Q: The target is an archaeal nucleotidyltransferase domain-containing protein.

Target sequence: MLKVVRINIEEGEKTYRDLENRLIEFLKRIKTRFEIKKVLVYGSFAKRELHEGSDIDIIMIGVFKGKMHERILDVLRETDLPIEPLCYTENEFQKMLENKNPLILEVLEKGYWLKI

Starting nanobody: EVQLVESGGGVVQPGRSLRLSCAASGFTLSDYGMHWVRQAPGKGLEWIGNIESDGGTNYNPSLKSLVTISRDDSTNTLYLQMNSLRAEDTAIYYCARGLDPDDDSIHIGFLLYWGKGTLVTVSS

The two are predicted to dock like this:
Amino acid sequence: MLKVVRINIEEGEKTYRDLENRLIEFLKRIKTRFEIKKVLVYGSFAKRELHEGSDIDIIMIGVFKGKMHERILDVLRETDLPIEPLCYTENEFQKMLENKNPLILEVLEKGYWLKI
Amino acid sequence: EVQLVESGGGVVQPGRSLRLSCAASGFTLSDYGMHWVRQAPGKGLEWIGNIESDGGTNYNPSLKSLVTISRDDSTNTLYLQMNSLRAEDTAIYYCARGLDPDDDSIHIGFLLYWGKGTLVTVSS
Repeated sequence: MLKVVRINIEEGEKTYRDLENRLIEFLKRIKTRFEIKKVLVYGSFAKRELHEGSDIDIIMIGVFKGKMHERILDVLRETDLPIEPLCYTENEFQKMLENKNPLILEVLEKGYWLKI
Repeated sequence: EVQLVESGGGVVQPGRSLRLSCAASGFTLSDYGMHWVRQAPGKGLEWIGNIESDGGTNYNPSLKSLVTISRDDSTNTLYLQMNSLRAEDTAIYYCARGLDPDDDSIHIGFLLYWGKGTLVTVSS
């Protein structure tokens, strides 16, 4: 069971707007530290299909060092939001696009960019 | 340049077996965890399993009895053996490699290099 919770699914669109606003607020707070360029939201949150235990799936494109696990931990340390980030450098993301990475193509088709 | 090229797909009858190949170039295959992932029509990506740099294998529990991953280091080639194929196994099958040498993560988002995939259609 995921940690999100606990939230009342019947609150519907209000819940999505609240979570999205909190996510944008968080991203603005850390934008300079990670030099965040772009953020994509995908998965069940983007499709408005949250259930108990869902995380908010995001891709963050910015300046990151180290292995993916280290990048993710650095981001998660800054928030209690139920996010599941993937943290790519611009070069990594560009390579994935050039190689038609199936995950990235799906995320671009079914997800959306956040304004931050 | 890292390249991964899958082959061996095609139309097969239910109940049959099929072996897919993934030819790797631009890196030594045994230095990385290597993965198979599939996508059925209209569905999301489904992780099948991996073979780690040390040769250990891990499988999606729902597929464990039906698939075997192996590699041939002398030809730099990864394999997926699939048995007792069913219509629901119809999918594009991809091989993929992680970002870092010796990274054991099974998370699909950690897999930066993917082949173009090979289509397997299970149909009578």

All structures and changes in binding here are computed predictions, unconfirmed by measurement.

Would replacing the starting design with the His107Gly/Ile108Leu/Gly109Leu/Leu112Ala variant, numbered sequentially along the chain, improve our hit?

A: No, it is a large predicted setback. Before these CDR3 swaps, His107 rests on target Leu86, Ile108 on target Leu103, and Leu112 on target Tyr88, Glu92 and Met96, while the Gly109 backbone hydrogen-bonds to that tyrosine. The variant has no reliable pose, and no single swap can be blamed.

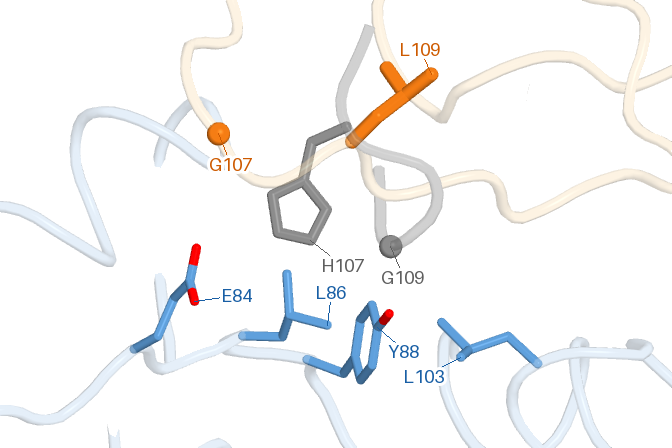
Gly109Leu/His107Gly laid onto the earlier pose, with old side chains gray, new ones orange, and target Glu84, Leu86, Tyr88 and Leu103 blue. Here and below, any dashes link polar atoms that lie close in one sampled model; the text counts only contacts that most of the models share.

Q: Does Leu29Ile/Glu52Trp/Leu99Met/Leu112Ile favour binding or disfavour it?

A: It favours predicted binding and becomes the best design so far. In CDR3, Leu99 lay against target Glu92, whereas Met99 meets target Met68, plausibly a better nonpolar match. Ile112 keeps the leucine's partners, and binder Asp102 gains a salt bridge to target Lys67. Positions 29 in CDR1 and 52 in CDR2 make no lasting contact before or after. The credit belongs to the group.

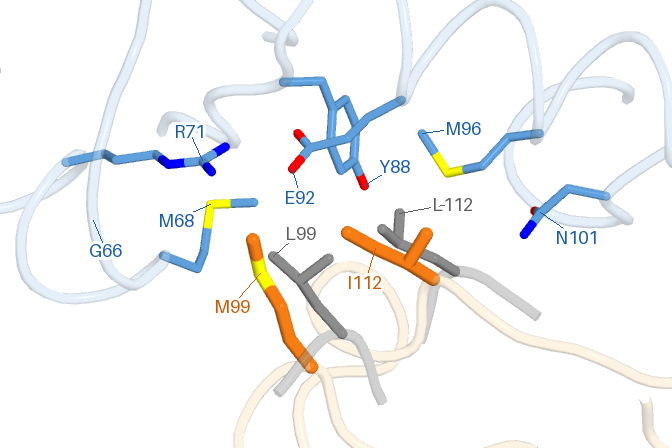
Leu112Ile/Leu99Met with target Met68, Tyr88, Glu92 and Met96.

Q: Does Asp100Gln/Gly109Val/Ile112His bring stronger binding than that design has?

A: No, predicted binding weakens sharply, with no dependable pose. Asp100 only grazed target Lys67, but Gly109 and Ile112 both engaged target Tyr88. Valine may crowd the backbone hydrogen bond, and polar histidine may suit the Ile112 site poorly.

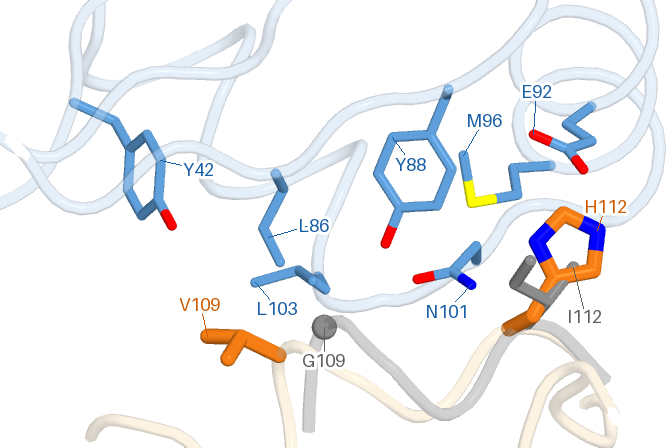
Ile112His/Gly109Val with target Leu86, Tyr88, Glu92 and Met96.

Q: Does binding survive Asp100Glu/Phe110Met/Leu111Ile intact?

A: No, it is predicted to weaken greatly, and the binder's placement becomes uncertain. Asp100 and Leu111 had only glancing contacts, while Phe110 sat against target Met68, Ile72 and Leu86. Losing a flat ring from that hydrophobic patch is the likeliest cause, though this step does not isolate it.

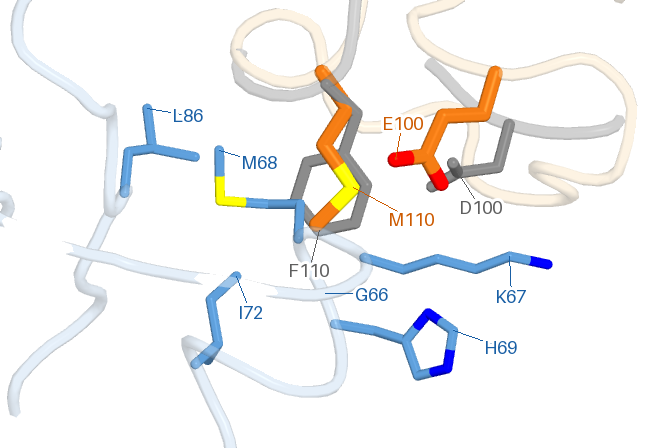
Phe110Met/Asp100Glu with target Lys67, Met68, Ile72 and Leu86.

Q: Would moving to Asp102Lys/Ile108Val/Gly109Gln/Ile112Glu improve our hit?

A: No, a major setback is predicted, without a trustworthy pose. Lysine replaces the acid that paired with target Lys67, and glutamate replaces a nonpolar residue beside target Glu92, so both could meet like charges. The step also shortens Ile108, which leaned on target Leu103, and adds bulk at Gly109.

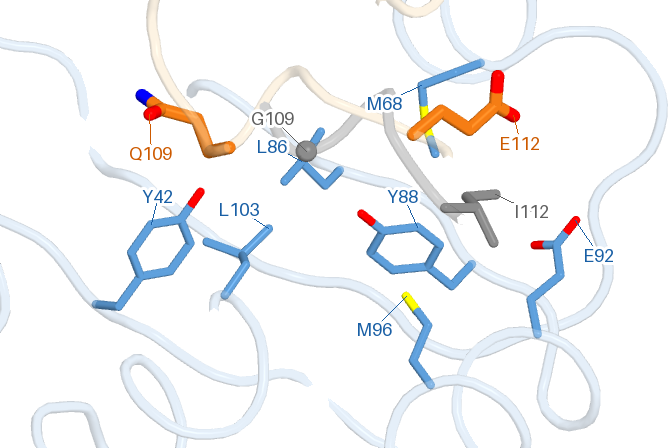
Gly109Gln/Ile112Glu with target Leu86, Tyr88, Glu92 and Met96.

Q: Does Met99Lys/Asp100Gln/Phe110Ile favour binding or disfavour it?

A: It strongly disfavours it in the prediction, and no clear pose emerges. Met99 and Phe110 both pressed against target Met68. A charged lysine and a smaller, branched isoleucine probably cover that greasy surface less well.

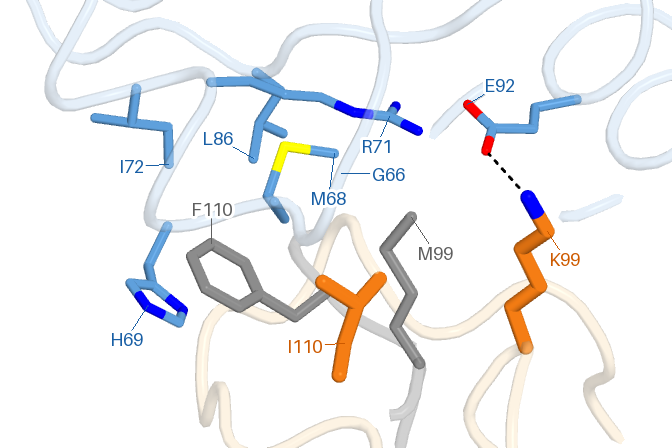
Phe110Ile/Met99Lys with target Met68, His69, Arg71, Ile72 and Leu86.

Q: Does Asp100Ala/Asp102Ser/His107Tyr/Phe110Ile strengthen binding?

A: No, modelled binding is far weaker. Ile110 keeps target Met68 but loses Ile72 and Leu86. Ser102 merely brushes target Lys67 where there was a salt bridge, and Ala100 has no stable contact. Tyr107 leaves target Leu86 and only skims His69. New hydrogen bonds, from binder Ser105 to target His69 and from the binder's Trp114 backbone to target Asn99, apparently cannot compensate.

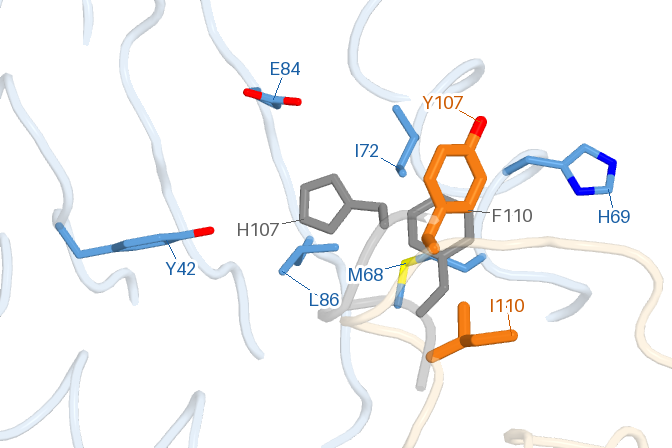
Phe110Ile/His107Tyr with target Met68, His69, Ile72 and Leu86.

Q: Does binding survive Asp100Trp/Asp102Trp/His107Tyr/Ile112Trp intact?

A: No, it is expected to fall steeply, and the variant cannot be placed with confidence. The swaps remove the charge that paired with target Lys67 and put a large ring where Ile112 fitted against target Tyr88, Glu92 and Met96. There may be too little room for it.

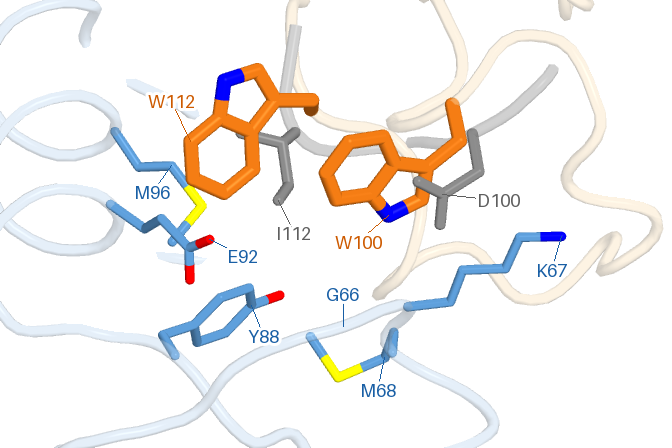
Ile112Trp/Asp100Trp with target Lys67, Tyr88, Glu92 and Met96.

Q: Would the single swap Leu111Tyr improve our hit?

A: Yes, it is a predicted improvement and is carried forward. This CDR3 leucine grazed target Asn101, and tyrosine lightly touches target Met96 as well. The gain belongs to this swap alone, but such faint contacts do not explain it.

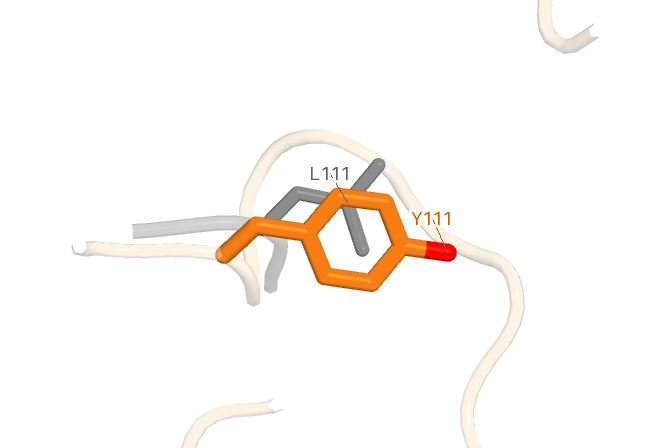
Leu111Tyr, with no target residue close enough to be drawn.

Q: Does Met34Leu/Met99Asn/Gly109Leu favour binding or disfavour it?

A: It heavily disfavours computed binding and leaves the pose unresolved. Met34 in CDR1 had no lasting target contact. Asparagine is shorter and more polar than the Met99 that met target Met68, and leucine at 109 may hold the backbone away from target Tyr88.

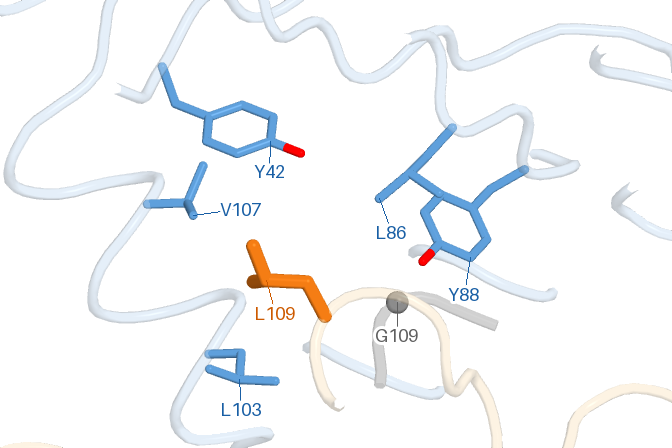
Gly109Leu with target Tyr42, Leu86, Tyr88 and Leu103.

Q: Does Asp102Glu/Gly109Asn/Phe110Trp/Tyr113Asp bind more strongly than the best design so far?

A: No, predicted binding is much weaker, with no convincing pose. Glu102 retains the charge that paired with target Lys67, and Tyr113 only brushed target Lys95. Suspicion therefore falls on enlarging Gly109 and Phe110, neighbours that engaged the target strand carrying Leu86 and Tyr88.

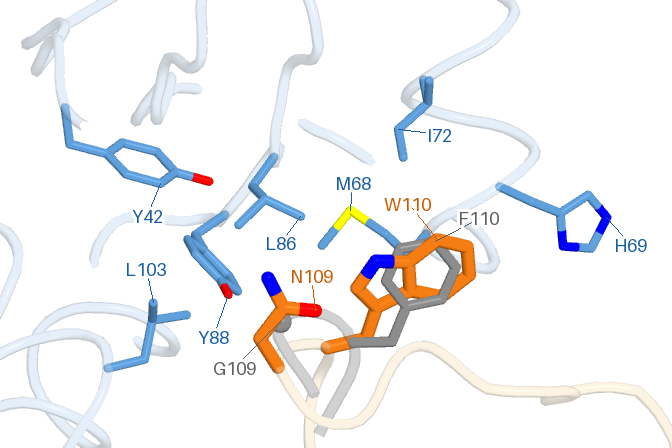
Phe110Trp/Gly109Asn with target Met68, Ile72, Leu86 and Tyr88.

Q: Does binding survive Asp54Gly/Tyr111Leu/Ile112Gly intact?

A: No, it is predicted to weaken. Lacking a side chain, Gly112 loses target Tyr88, Glu92 and Met96, while Leu111 undoes the earlier helpful swap. Position 54 in CDR2 has no stable contact either way. Elsewhere, binder Met99 and Trp114 come off target Met68 and Asn101, as binder Asp100 and Ile108 settle onto target Lys67 and Leu103.

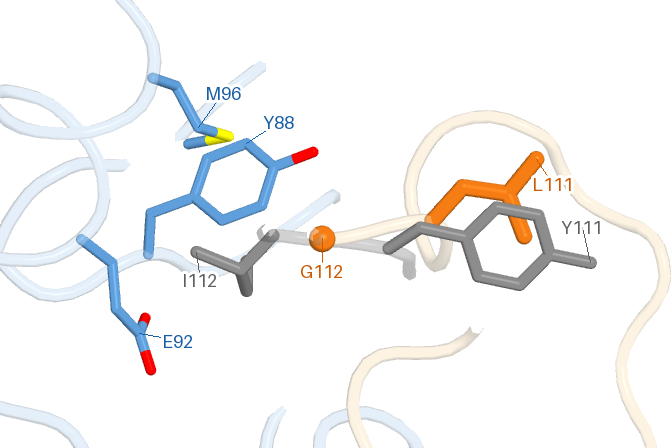
Ile112Gly/Tyr111Leu with target Tyr88, Glu92 and Met96.

Q: Would adopting Asp100Thr/Ile106Tyr/Ile108Leu improve our hit?

A: Yes, the prediction improves, making this the best design so far. Thr100 rests against target Lys67, which aspartate hardly reached, and binder Met99 now contacts it too. Threonine's methyl group may suit the lysine's nonpolar stem. Leu108 gains a light touch on target Leu103, and position 106 still has no steady partner. None of these CDR3 swaps is tested alone.

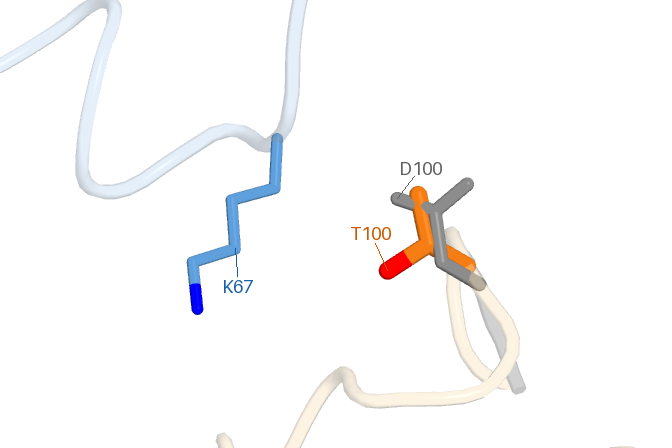
Asp100Thr with target Lys67.

Q: Does His107Phe/Ile112Val/Tyr113Ile favour binding or disfavour it?

A: It greatly disfavours modelled binding, and the pose shifts. Phe107 still meets target Leu86, and Val112 keeps the isoleucine's partners. Tyr113 had come to rest on target Lys95, a contact Ile113 loses. That may contribute, but the contacts do not fully explain so large a drop.

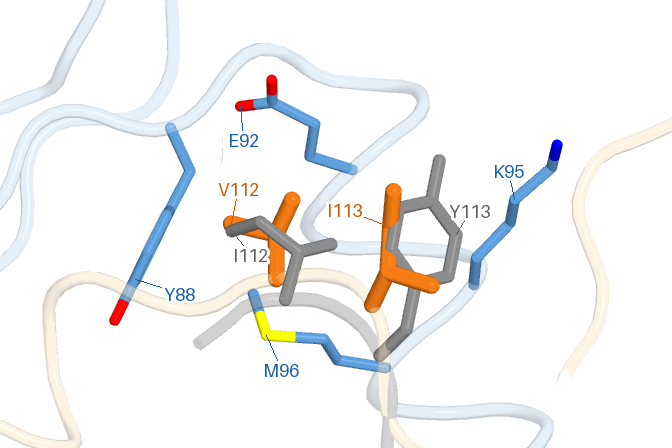
Ile112Val/Tyr113Ile with target Tyr88, Glu92, Lys95 and Met96.

Q: Does Thr100Asp/Gly109Leu/Ile112Pro bring about stronger binding?

A: No, computed binding is far weaker, and no pose is well supported. The step gives up the threonine on target Lys67 and alters two residues that engaged target Tyr88. Leucine could crowd that site, while proline could distort the loop's backbone.

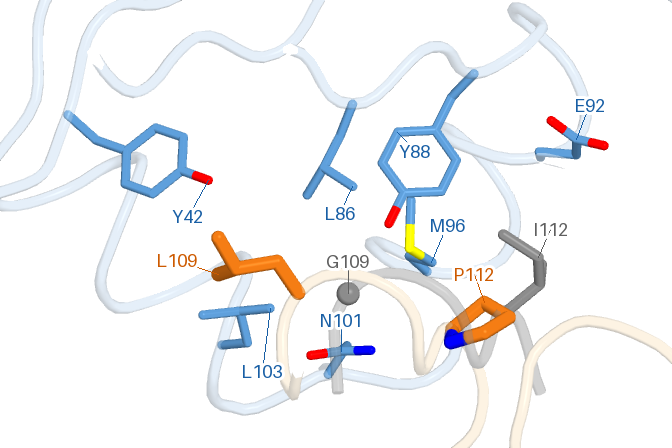
Gly109Leu/Ile112Pro with target Leu86, Tyr88, Glu92 and Met96.

Q: Does binding survive Asp104His/Ser105Asn/Ile112Val intact?

A: No, a large loss is predicted, and the binding geometry is uncertain. Asp104 and Ser105 in CDR3 only skimmed target His69. Valine may fill the space by target Tyr88 and Met96 less well, but the step containing Gly112 cost less, so size alone is an incomplete explanation.

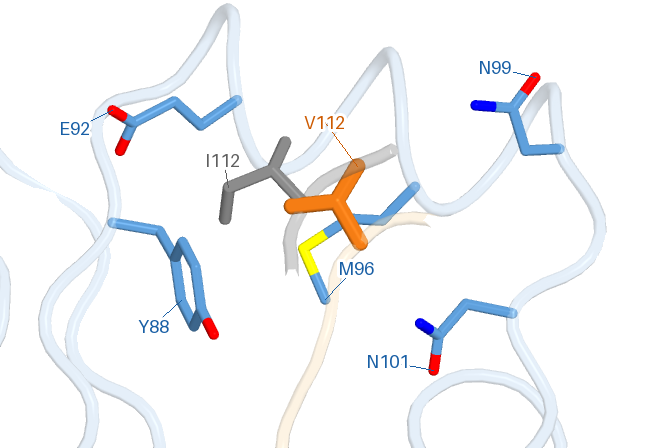
Ile112Val with target Tyr88, Glu92 and Met96.

Q: Would Phe110Ile on its own improve our hit?

A: No, it is a severe predicted setback that leaves no credible pose. The phenylalanine spanned the target's helical Met68, His69 and Ile72 and its strand residue Leu86. Isoleucine is also hydrophobic, so this isolated swap suggests that the ring's shape and reach matter.

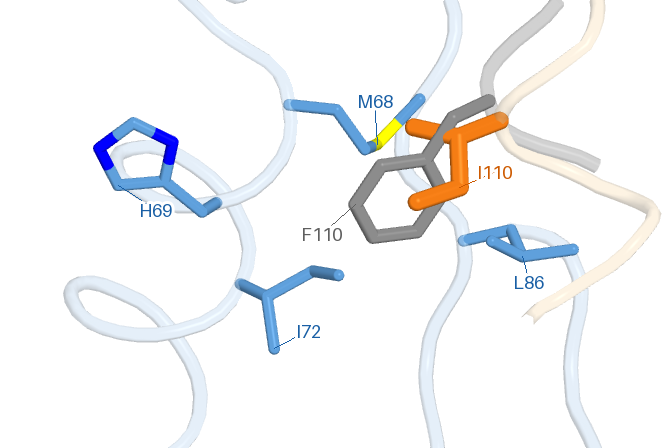
Phe110Ile with target Met68, His69, Ile72 and Leu86.

Q: Which design is best overall?

A: The one carrying Leu29Ile/Glu52Trp/Leu99Met/Leu112Ile, Leu111Tyr and Asp100Thr/Ile106Tyr/Ile108Leu. It is predicted to bind far better than the start, with a confidently modelled interface.

Final sequence: EVQLVESGGGVVQPGRSLRLSCAASGFTISDYGMHWVRQAPGKGLEWIGNIWSDGGTNYNPSLKSLVTISRDDSTNTLYLQMNSLRAEDTAIYYCARGMTPDDDSYHLGFYIYWGKGTLVTVSS

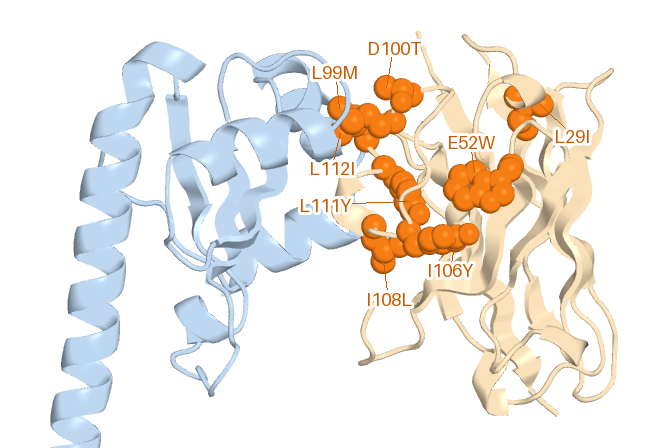
The whole final complex, with the target pale blue, the binder pale orange and side chains that differ from the start as orange spheres.

Q: What does this target want from a binder?

A: The predictions favour a CDR3 with phenylalanine at 110 for the target's hydrophobic patch around Met68, glycine at 109 for a backbone hydrogen bond to target Tyr88, and isoleucine or leucine at 112 against target Tyr88, Glu92 and Met96. Around target Lys67, they favour packing from binder Met99 and Thr100 and a negative charge at 102. Tyrosine beats leucine at 111 despite little contact.

Binder His107 and Tyr113 add rings against target Leu86 and Lys95, respectively. The framework's Leu45, Tyr94 and Trp114 cover target Pro102, though none is varied here.

The clearest swap to avoid is Phe110Ile. Every variant that adds a side chain at 109, replaces Asp102, or puts anything but leucine or isoleucine at 112 also has weaker predicted binding, but those swaps always come with others, so their individual costs remain inferences.